# Side-chain replacements in a minibinder for a bacterial PIN domain

The target is a bacterial PIN domain-containing protein.

Target sequence: MSGRYLLDTNAIINLLKDENASFKFKDKKGVYFVSIITEMELLSFKDITKQDKIKIKKFLPKSCIININKAIKDKTIELRKKKSIKLPDAVICATAMVKNLTLVSDDERLSKIKGLNIVALSDFVD

Starting binder, 64 residues: MSLFAGLSPELQKDGEEIEREYQEALEESDGGEESEEVIQNLRFMIFLFALLAARIARRRRRRR

This is the structural model for those sequences.
């Protein structure tokens, strides 16, 4: 059974580090998504070149980018009232919860959020 | 031709294989939902490999 996953920004950055660039995901039939927040963070990365921006826009499919709709907004606000969580992280967690996605993240503070399905990057890749 | 220039030989091979699978999926697509999901996933993987290659190239150009 294939899973539906949301990768946070740091998970993508860590996948791009030299140390372990294996992209053989354990769930070969998984469907992958990112939040609109992640796209914005990637495009605003300090050292990003025009070439990197072109690659992001070309190869990051619009269908895998999840916008902030009313449900995600409301859940984000709810999470922020209950937890000391920064706004970008709250949006990403809310997106995963509302869309019933498994969040791929190494942020241990997010693992304590009730109702959030989360896996570490090391448990996600082969 | 060298989207993956700067990666290790093993990673170049993996990236080129994914790119080939992507082109094949495009040619074989019937426009159905399953075909679109396969194509989307392959584009996402190419995105990761291409961005990784670009980051490695940028590290080589840094001082030090």

The binder lies against the target mainly through its second helix. Its Phe44 packs among target Leu7, Tyr32, Val34, Leu60 and Cys64, while its Phe47 meets target Ile56, Phe59 and Leu60. Further along, the helix covers target Phe23 and Leu16 and reaches Asp47.

All structures and outcomes here are model predictions, untested by experiment. Each design is compared with its parent, the best design so far.

## Design 1: Arg62His

Problem: Binder Arg62, near the end of the second helix, forms a salt bridge with target Asp47. Is Arg62His worth synthesizing for tighter binding?

Solution: Probably not; predicted binding looks unchanged. The model cannot place this variant reliably, so its contacts offer no explanation. The parent stays.

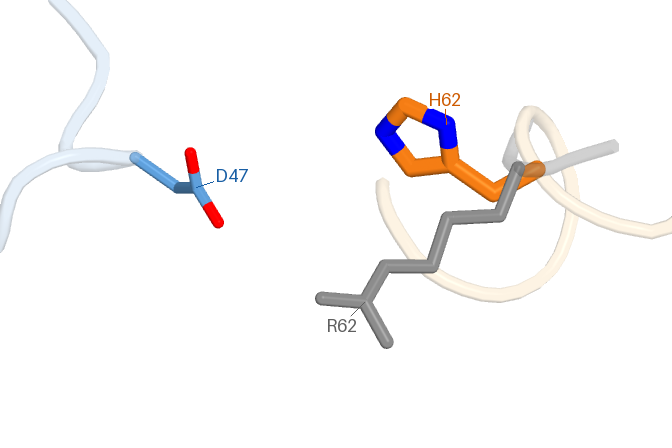
Arg62His beside target Asp47, with the old side chain gray, the new one orange and target residues blue. In every panel, a dashed line is a polar contact in that particular model; the text goes by what most predictions agree on, which may be fewer bonds.

## Design 2: Arg55Phe

Problem: Binder Arg55 rests against target Leu16. Would Arg55Phe make the complex more or less stable?

Solution: About equally stable, the model predicts. The ring's contacts are uncertain because no dependable pose emerges, and Arg55 remains.

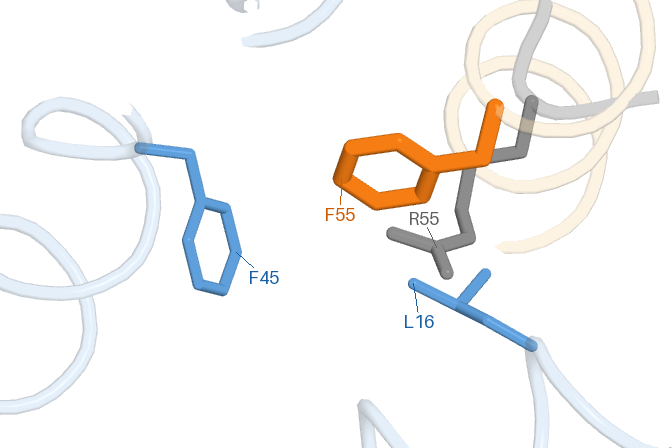
Arg55Phe with target Leu16 and Phe45.

## Design 3: Leu52Lys

Problem: Binder Leu52 touches target Leu16 and Phe23. Does Leu52Lys favour or disfavour complex formation?

Solution: Formation is predicted to be favoured, and this becomes the parent. Lysine keeps that packing and hydrogen-bonds to the backbone of target Leu15, Leu16 and Asp18. Its amine probably satisfies exposed carbonyls where a target helix gives way to a loop.

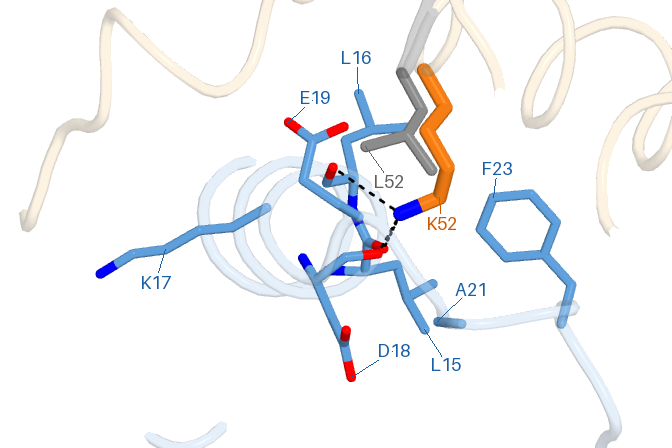
Leu52Lys with target Leu15, Leu16, Asp18 and Phe23.

## Design 4: Lys52Ile

Problem: Binder Lys52 combines packing with hydrogen bonds to the target backbone. Should Lys52Ile count as a gain-of-binding variant?

Solution: No, a large loss is predicted, and the binding arrangement becomes uncertain. Like the original leucine, isoleucine has no amine, which suggests that hydrophobicity alone serves this site less well. Lys52 stays.

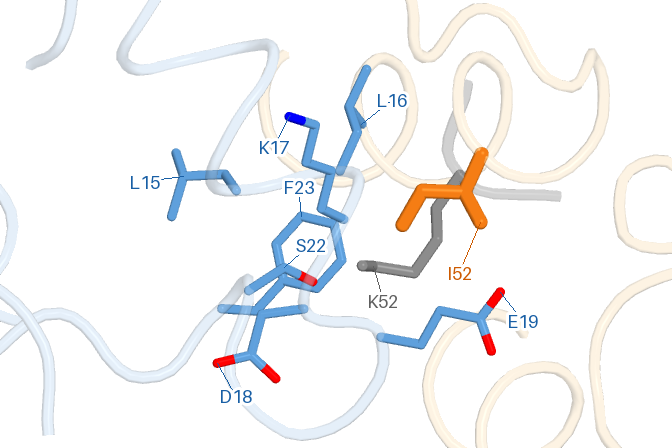
Lys52Ile with target Leu15, Leu16, Asp18 and Phe23.

## Design 5: Glu37Leu

Problem: In the parent, binder Glu37 pairs with target Arg4 and touches Val31. How does Glu37Leu fare?

Solution: About equally in the prediction, so it is not kept. Leucine retains the Val31 contact without the salt bridge. New packing elsewhere, on target Glu19 and Ala21, may offset the loss.

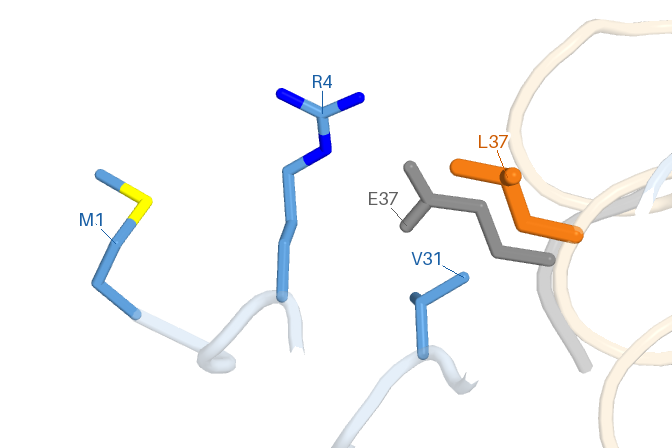
Glu37Leu with target Arg4 and Val31.

## Design 6: Met45Arg

Problem: Binder Met45 lies on target Phe23 and Phe25. Is Met45Arg worth making?

Solution: Probably not; computed binding is much the same. Arginine trades the aromatic packing for a hydrogen bond to the backbone of target Phe23, apparently an even exchange. Met45 remains.

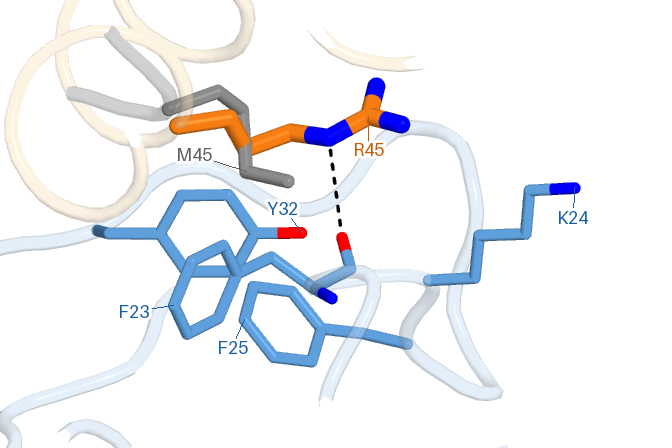
Met45Arg with target Phe23 and Phe25.

## Design 7: Arg58Ala

Problem: Binder Arg58, late in the second helix, makes no lasting target contact. What would Arg58Ala do to the stability of the complex?

Solution: The modelled complex is more stable and becomes the parent. Ala58 sits against target Asp47, and the binder shifts. Its Phe47 and Leu51 reach target Leu42, and Leu51 also meets target Phe45, although some other contacts lapse. Removing a long side chain may let this end settle closer.

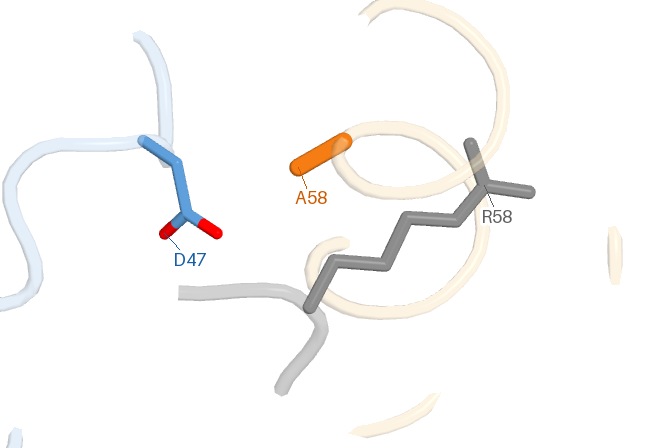
Arg58Ala beside target Asp47, with the old binder overlaid on the new pose.

## Design 8: Leu11Gln, Ala50Val and Arg55Leu

Problem: Binder Leu11, in the first helix, touches target Asn20. Binder Ala50 grazes target Ile56, and binder Arg55 now lies on target Phe45 and Ile48. Do Leu11Gln, Ala50Val and Arg55Leu together favour complex formation?

Solution: Yes, according to the prediction, and all three carry forward. Gln11 hydrogen-bonds to the backbone of target Glu19 and Ala21. Val50 packs against target Lys55 and Ile56, and Leu55 against target Ile13, Leu16 and Phe45. Polar bonding and fuller nonpolar packing could both help, but no single replacement can be credited.

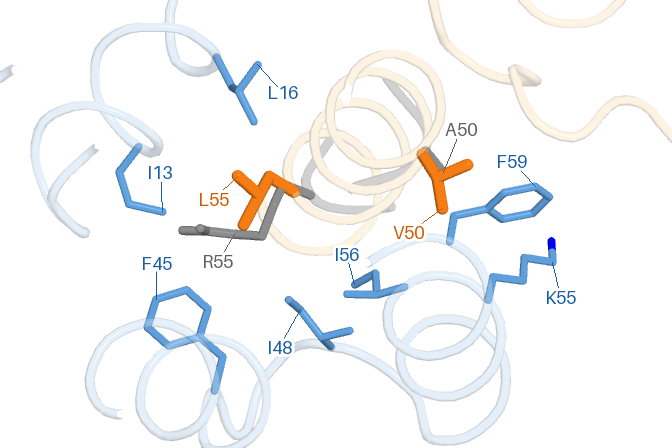
Arg55Leu and Ala50Val with target Ile13, Leu16, Phe45, Lys55 and Ile56.

## Design 9: Asp14Ile

Problem: Binder Asp14, in the first helix, only brushes target Ser22. Does Asp14Ile gain binding?

Solution: No, the predicted effect is neutral. Isoleucine makes equally little contact, so the position seems peripheral. The parent stands.

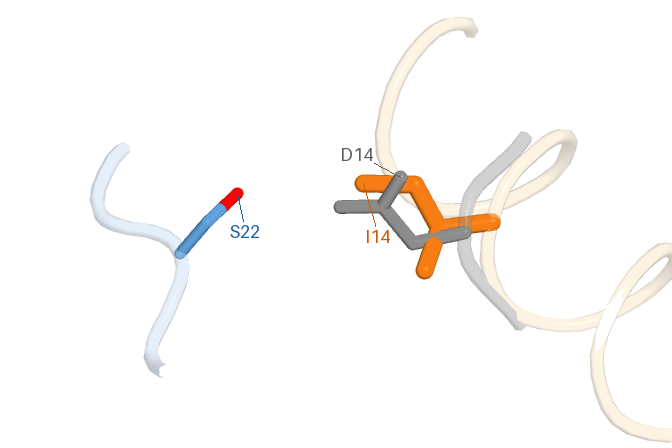
Asp14Ile near target Ser22.

## Design 10: Arg43Ile

Problem: Binder Arg43 hydrogen-bonds to the backbone of target Lys58 and leans on Pro61. How does Arg43Ile compare with the parent?

Solution: It fares better in the model and becomes the parent. Ile43 packs against target Phe59 and Pro61, whose rings plausibly suit a compact nonpolar partner. Nearby, binder Gln40 exchanges its hydrogen bond to the side chain of target Ser63 for bonds to the backbone of Tyr32 and Ser63.

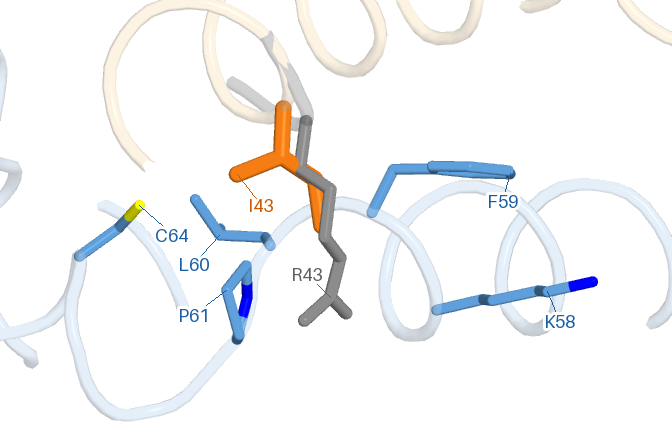
Arg43Ile with target Lys58, Phe59 and Pro61.

## Design 11: Asn41Phe

Problem: Binder Asn41 hydrogen-bonds to the target backbone at Lys28 and Gly30. Does Asn41Phe merit synthesis?

Solution: Probably not; expected binding is about the same. Phenylalanine packs against target Tyr32, perhaps compensating for the lost bonds. Asn41 is retained.

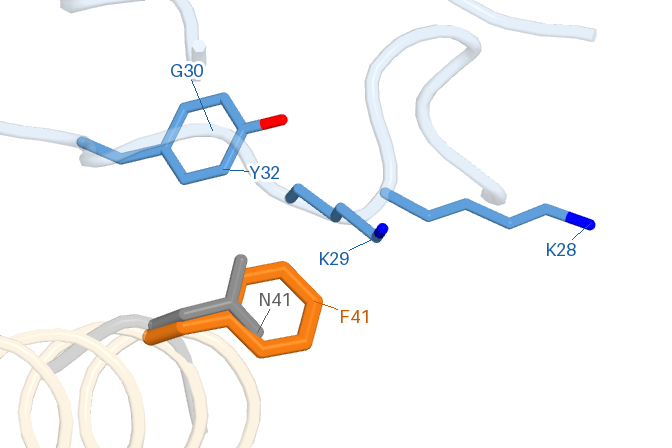
Asn41Phe with target Lys28, Gly30 and Tyr32.

## Design 12: Ile46Val

Problem: Binder Ile46 contacts target Phe59. Would the complex be more or less stable with Ile46Val?

Solution: Predicted stability is about equal. Valine still reaches that ring, so the extra carbon seems dispensable. The parent is unchanged.

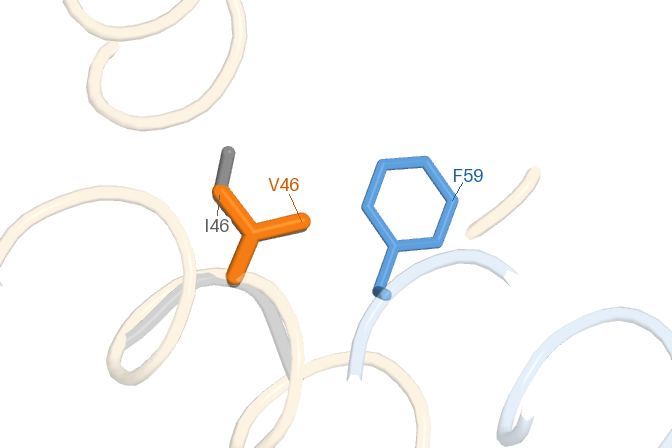
Ile46Val against target Phe59.

## Design 13: Gln40Met

Problem: Binder Gln40 touches target Val31, Phe33 and Cys64 and bonds to the backbone of Tyr32 and Ser63. Is complex formation favoured or disfavoured by Gln40Met?

Solution: Neither, in the model. Methionine packs against target Val31, Phe33 and Ser63, which may make up for the missing hydrogen bonds. Gln40 stays.

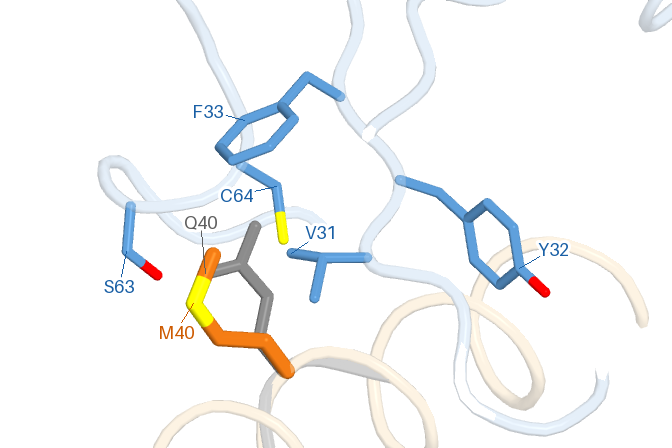
Gln40Met with target Val31, Tyr32, Phe33, Ser63 and Cys64.

## Design 14: Leu51Gly

Problem: Binder Leu51 sits among target Leu16, Leu42 and Ile56. Is Leu51Gly a gain-of-binding variant?

Solution: No, predicted binding falls sharply, and the model finds no convincing placement. Glycine probably leaves the hydrophobic pocket empty and may also weaken the helix. Leu51 is kept.

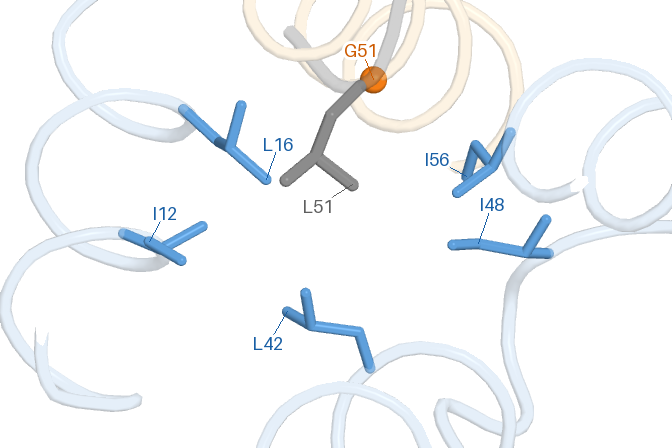
Leu51Gly with target Leu16, Leu42 and Ile56.

## Design 15: Arg62His

Problem: In the current parent, binder Arg62 both packs against target Asp47 and forms a salt bridge with it. How does Arg62His fare in this setting?

Solution: About equally, by the prediction. Histidine has no persistent target contact, suggesting that this salt bridge contributes little. Arg62 remains.

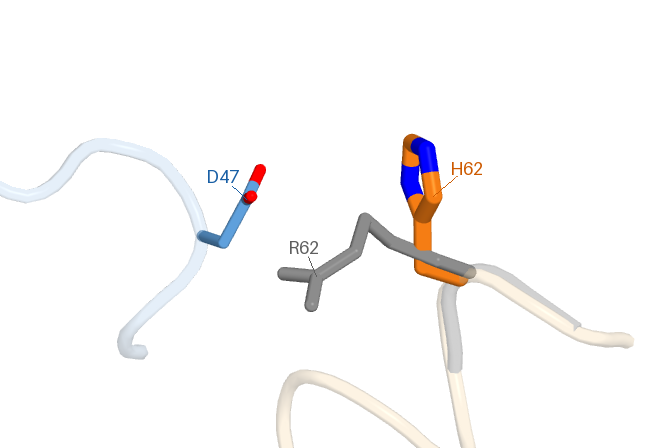
Arg62His beside target Asp47.

## Design 16: Asp14Asn, Phe44Lys and Arg63Leu

Problem: Binder Asp14 and Arg63 lightly touch target Ser22 and Glu19, respectively. Binder Phe44 nestles among target Leu7, Tyr32, Phe33, Val34, Leu60 and Cys64. Is a variant with Asp14Asn, Phe44Lys and Arg63Leu worth synthesizing?

Solution: No, it is predicted to bind far worse, with no trustworthy pose. Putting a charge into the hydrophobic site of Phe44 is the likeliest cause, though that replacement is not tried alone. None is kept.

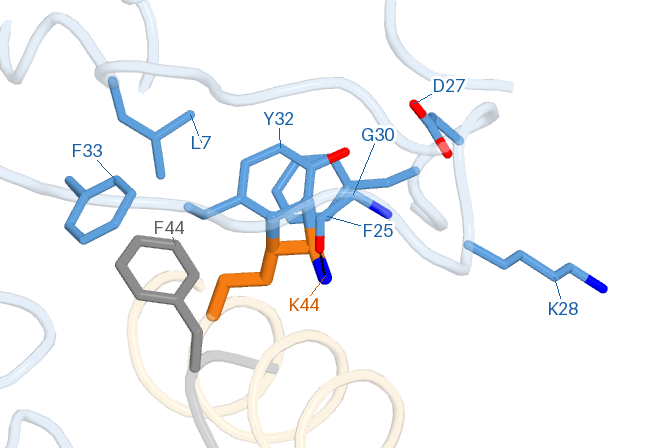
Phe44Lys with target Leu7, Tyr32 and Phe33.

## Design 17: Leu51Trp

Problem: Binder Leu51 occupies the pocket formed by target Leu16, Leu42 and Ile56. Would Leu51Trp make the complex more or less stable?

Solution: Far less stable, the model predicts, so the parent stays. Tryptophan keeps these contacts and adds target Leu43, but binder Phe44 loses target Leu60 and binder Phe47 loses target Leu42. The large ring may prop the helix away. Together with the glycine result, this suggests a pocket sized for leucine.

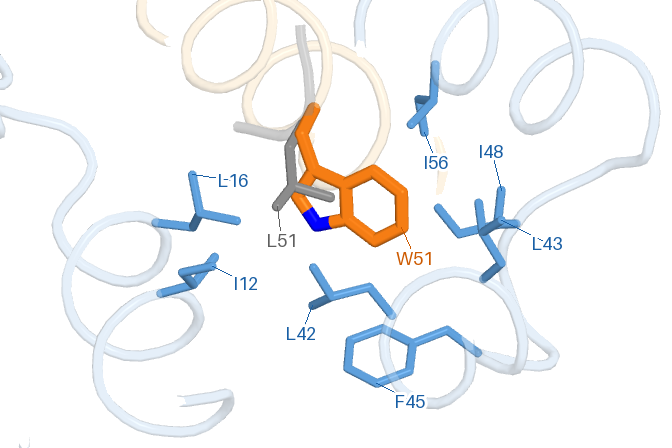
Leu51Trp with target Leu16, Leu42, Leu43 and Ile56.

## Design 18: Phe49Ala, Leu55Ile and Ile56Ala

Problem: Binder Phe49 touches target Phe23, binder Leu55 touches target Leu16 and Phe45, and binder Ile56 touches target Glu19. Do Phe49Ala, Leu55Ile and Ile56Ala together favour complex formation?

Solution: No, formation is strongly disfavoured in the model, and none carries forward. Ala49 still meets target Phe23, but Ile55 retains only target Leu16, and Ala56 loses steady contact. Binder Gln11 also loses its bonds to the target backbone. Thinner packing may be responsible, though the individual effects cannot be separated.

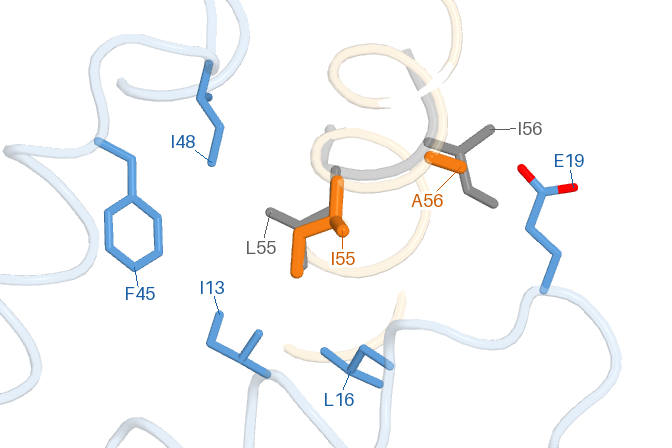
Leu55Ile and Ile56Ala with target Leu16, Glu19 and Phe45.

## What this target wants from a binder

Design 10 is the best overall, carrying Leu11Gln, Arg43Ile, Ala50Val, Leu52Lys, Arg55Leu and Arg58Ala. Its predicted binding is far better than that of the starting design, and the model is confident in its interface.

Final binder: MSLFAGLSPEQQKDGEEIEREYQEALEESDGGEESEEVIQNLIFMIFLFVLKAALIAARRRRRR

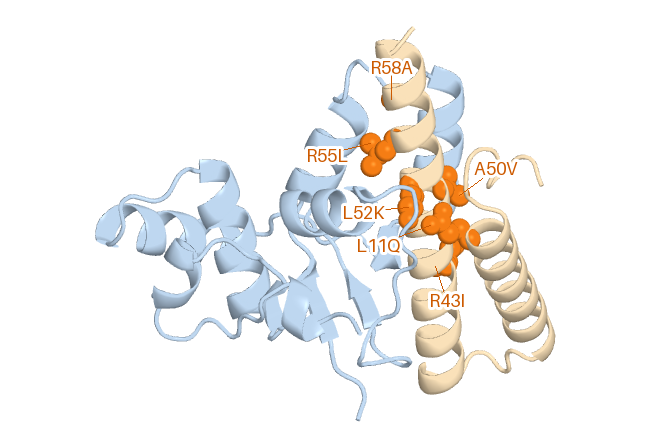
The final complex, with the target pale blue, the binder pale orange and side chains that differ from the start as orange spheres.

The predictions favor a hydrophobic helix face built on binder Phe44, Phe47 and Leu51, covering the target surface from Tyr32 and Leu60 to Leu16 and Leu42. Binder Ile43 extends this face over target Phe59 and Pro61. Binder Val50 and Leu55 also fit, although their support comes from a combined replacement.

Beside that face, the predictions favor lysine at binder position 52 to bond with the target backbone around Asp18, and a small side chain at binder position 58 against target Asp47. Binder Gln11 offers further backbone bonding, again without being isolated. Binder positions 14, 37, 40, 41, 45, 46 and 62 tolerate the single replacements tried, without predicted gain.

The predictions argue against emptying or overfilling the pocket at binder position 51, and against isoleucine at 52. More tentatively, they discourage a charge at binder position 44 and the combination of alanines at 49 and 56 with isoleucine at 55.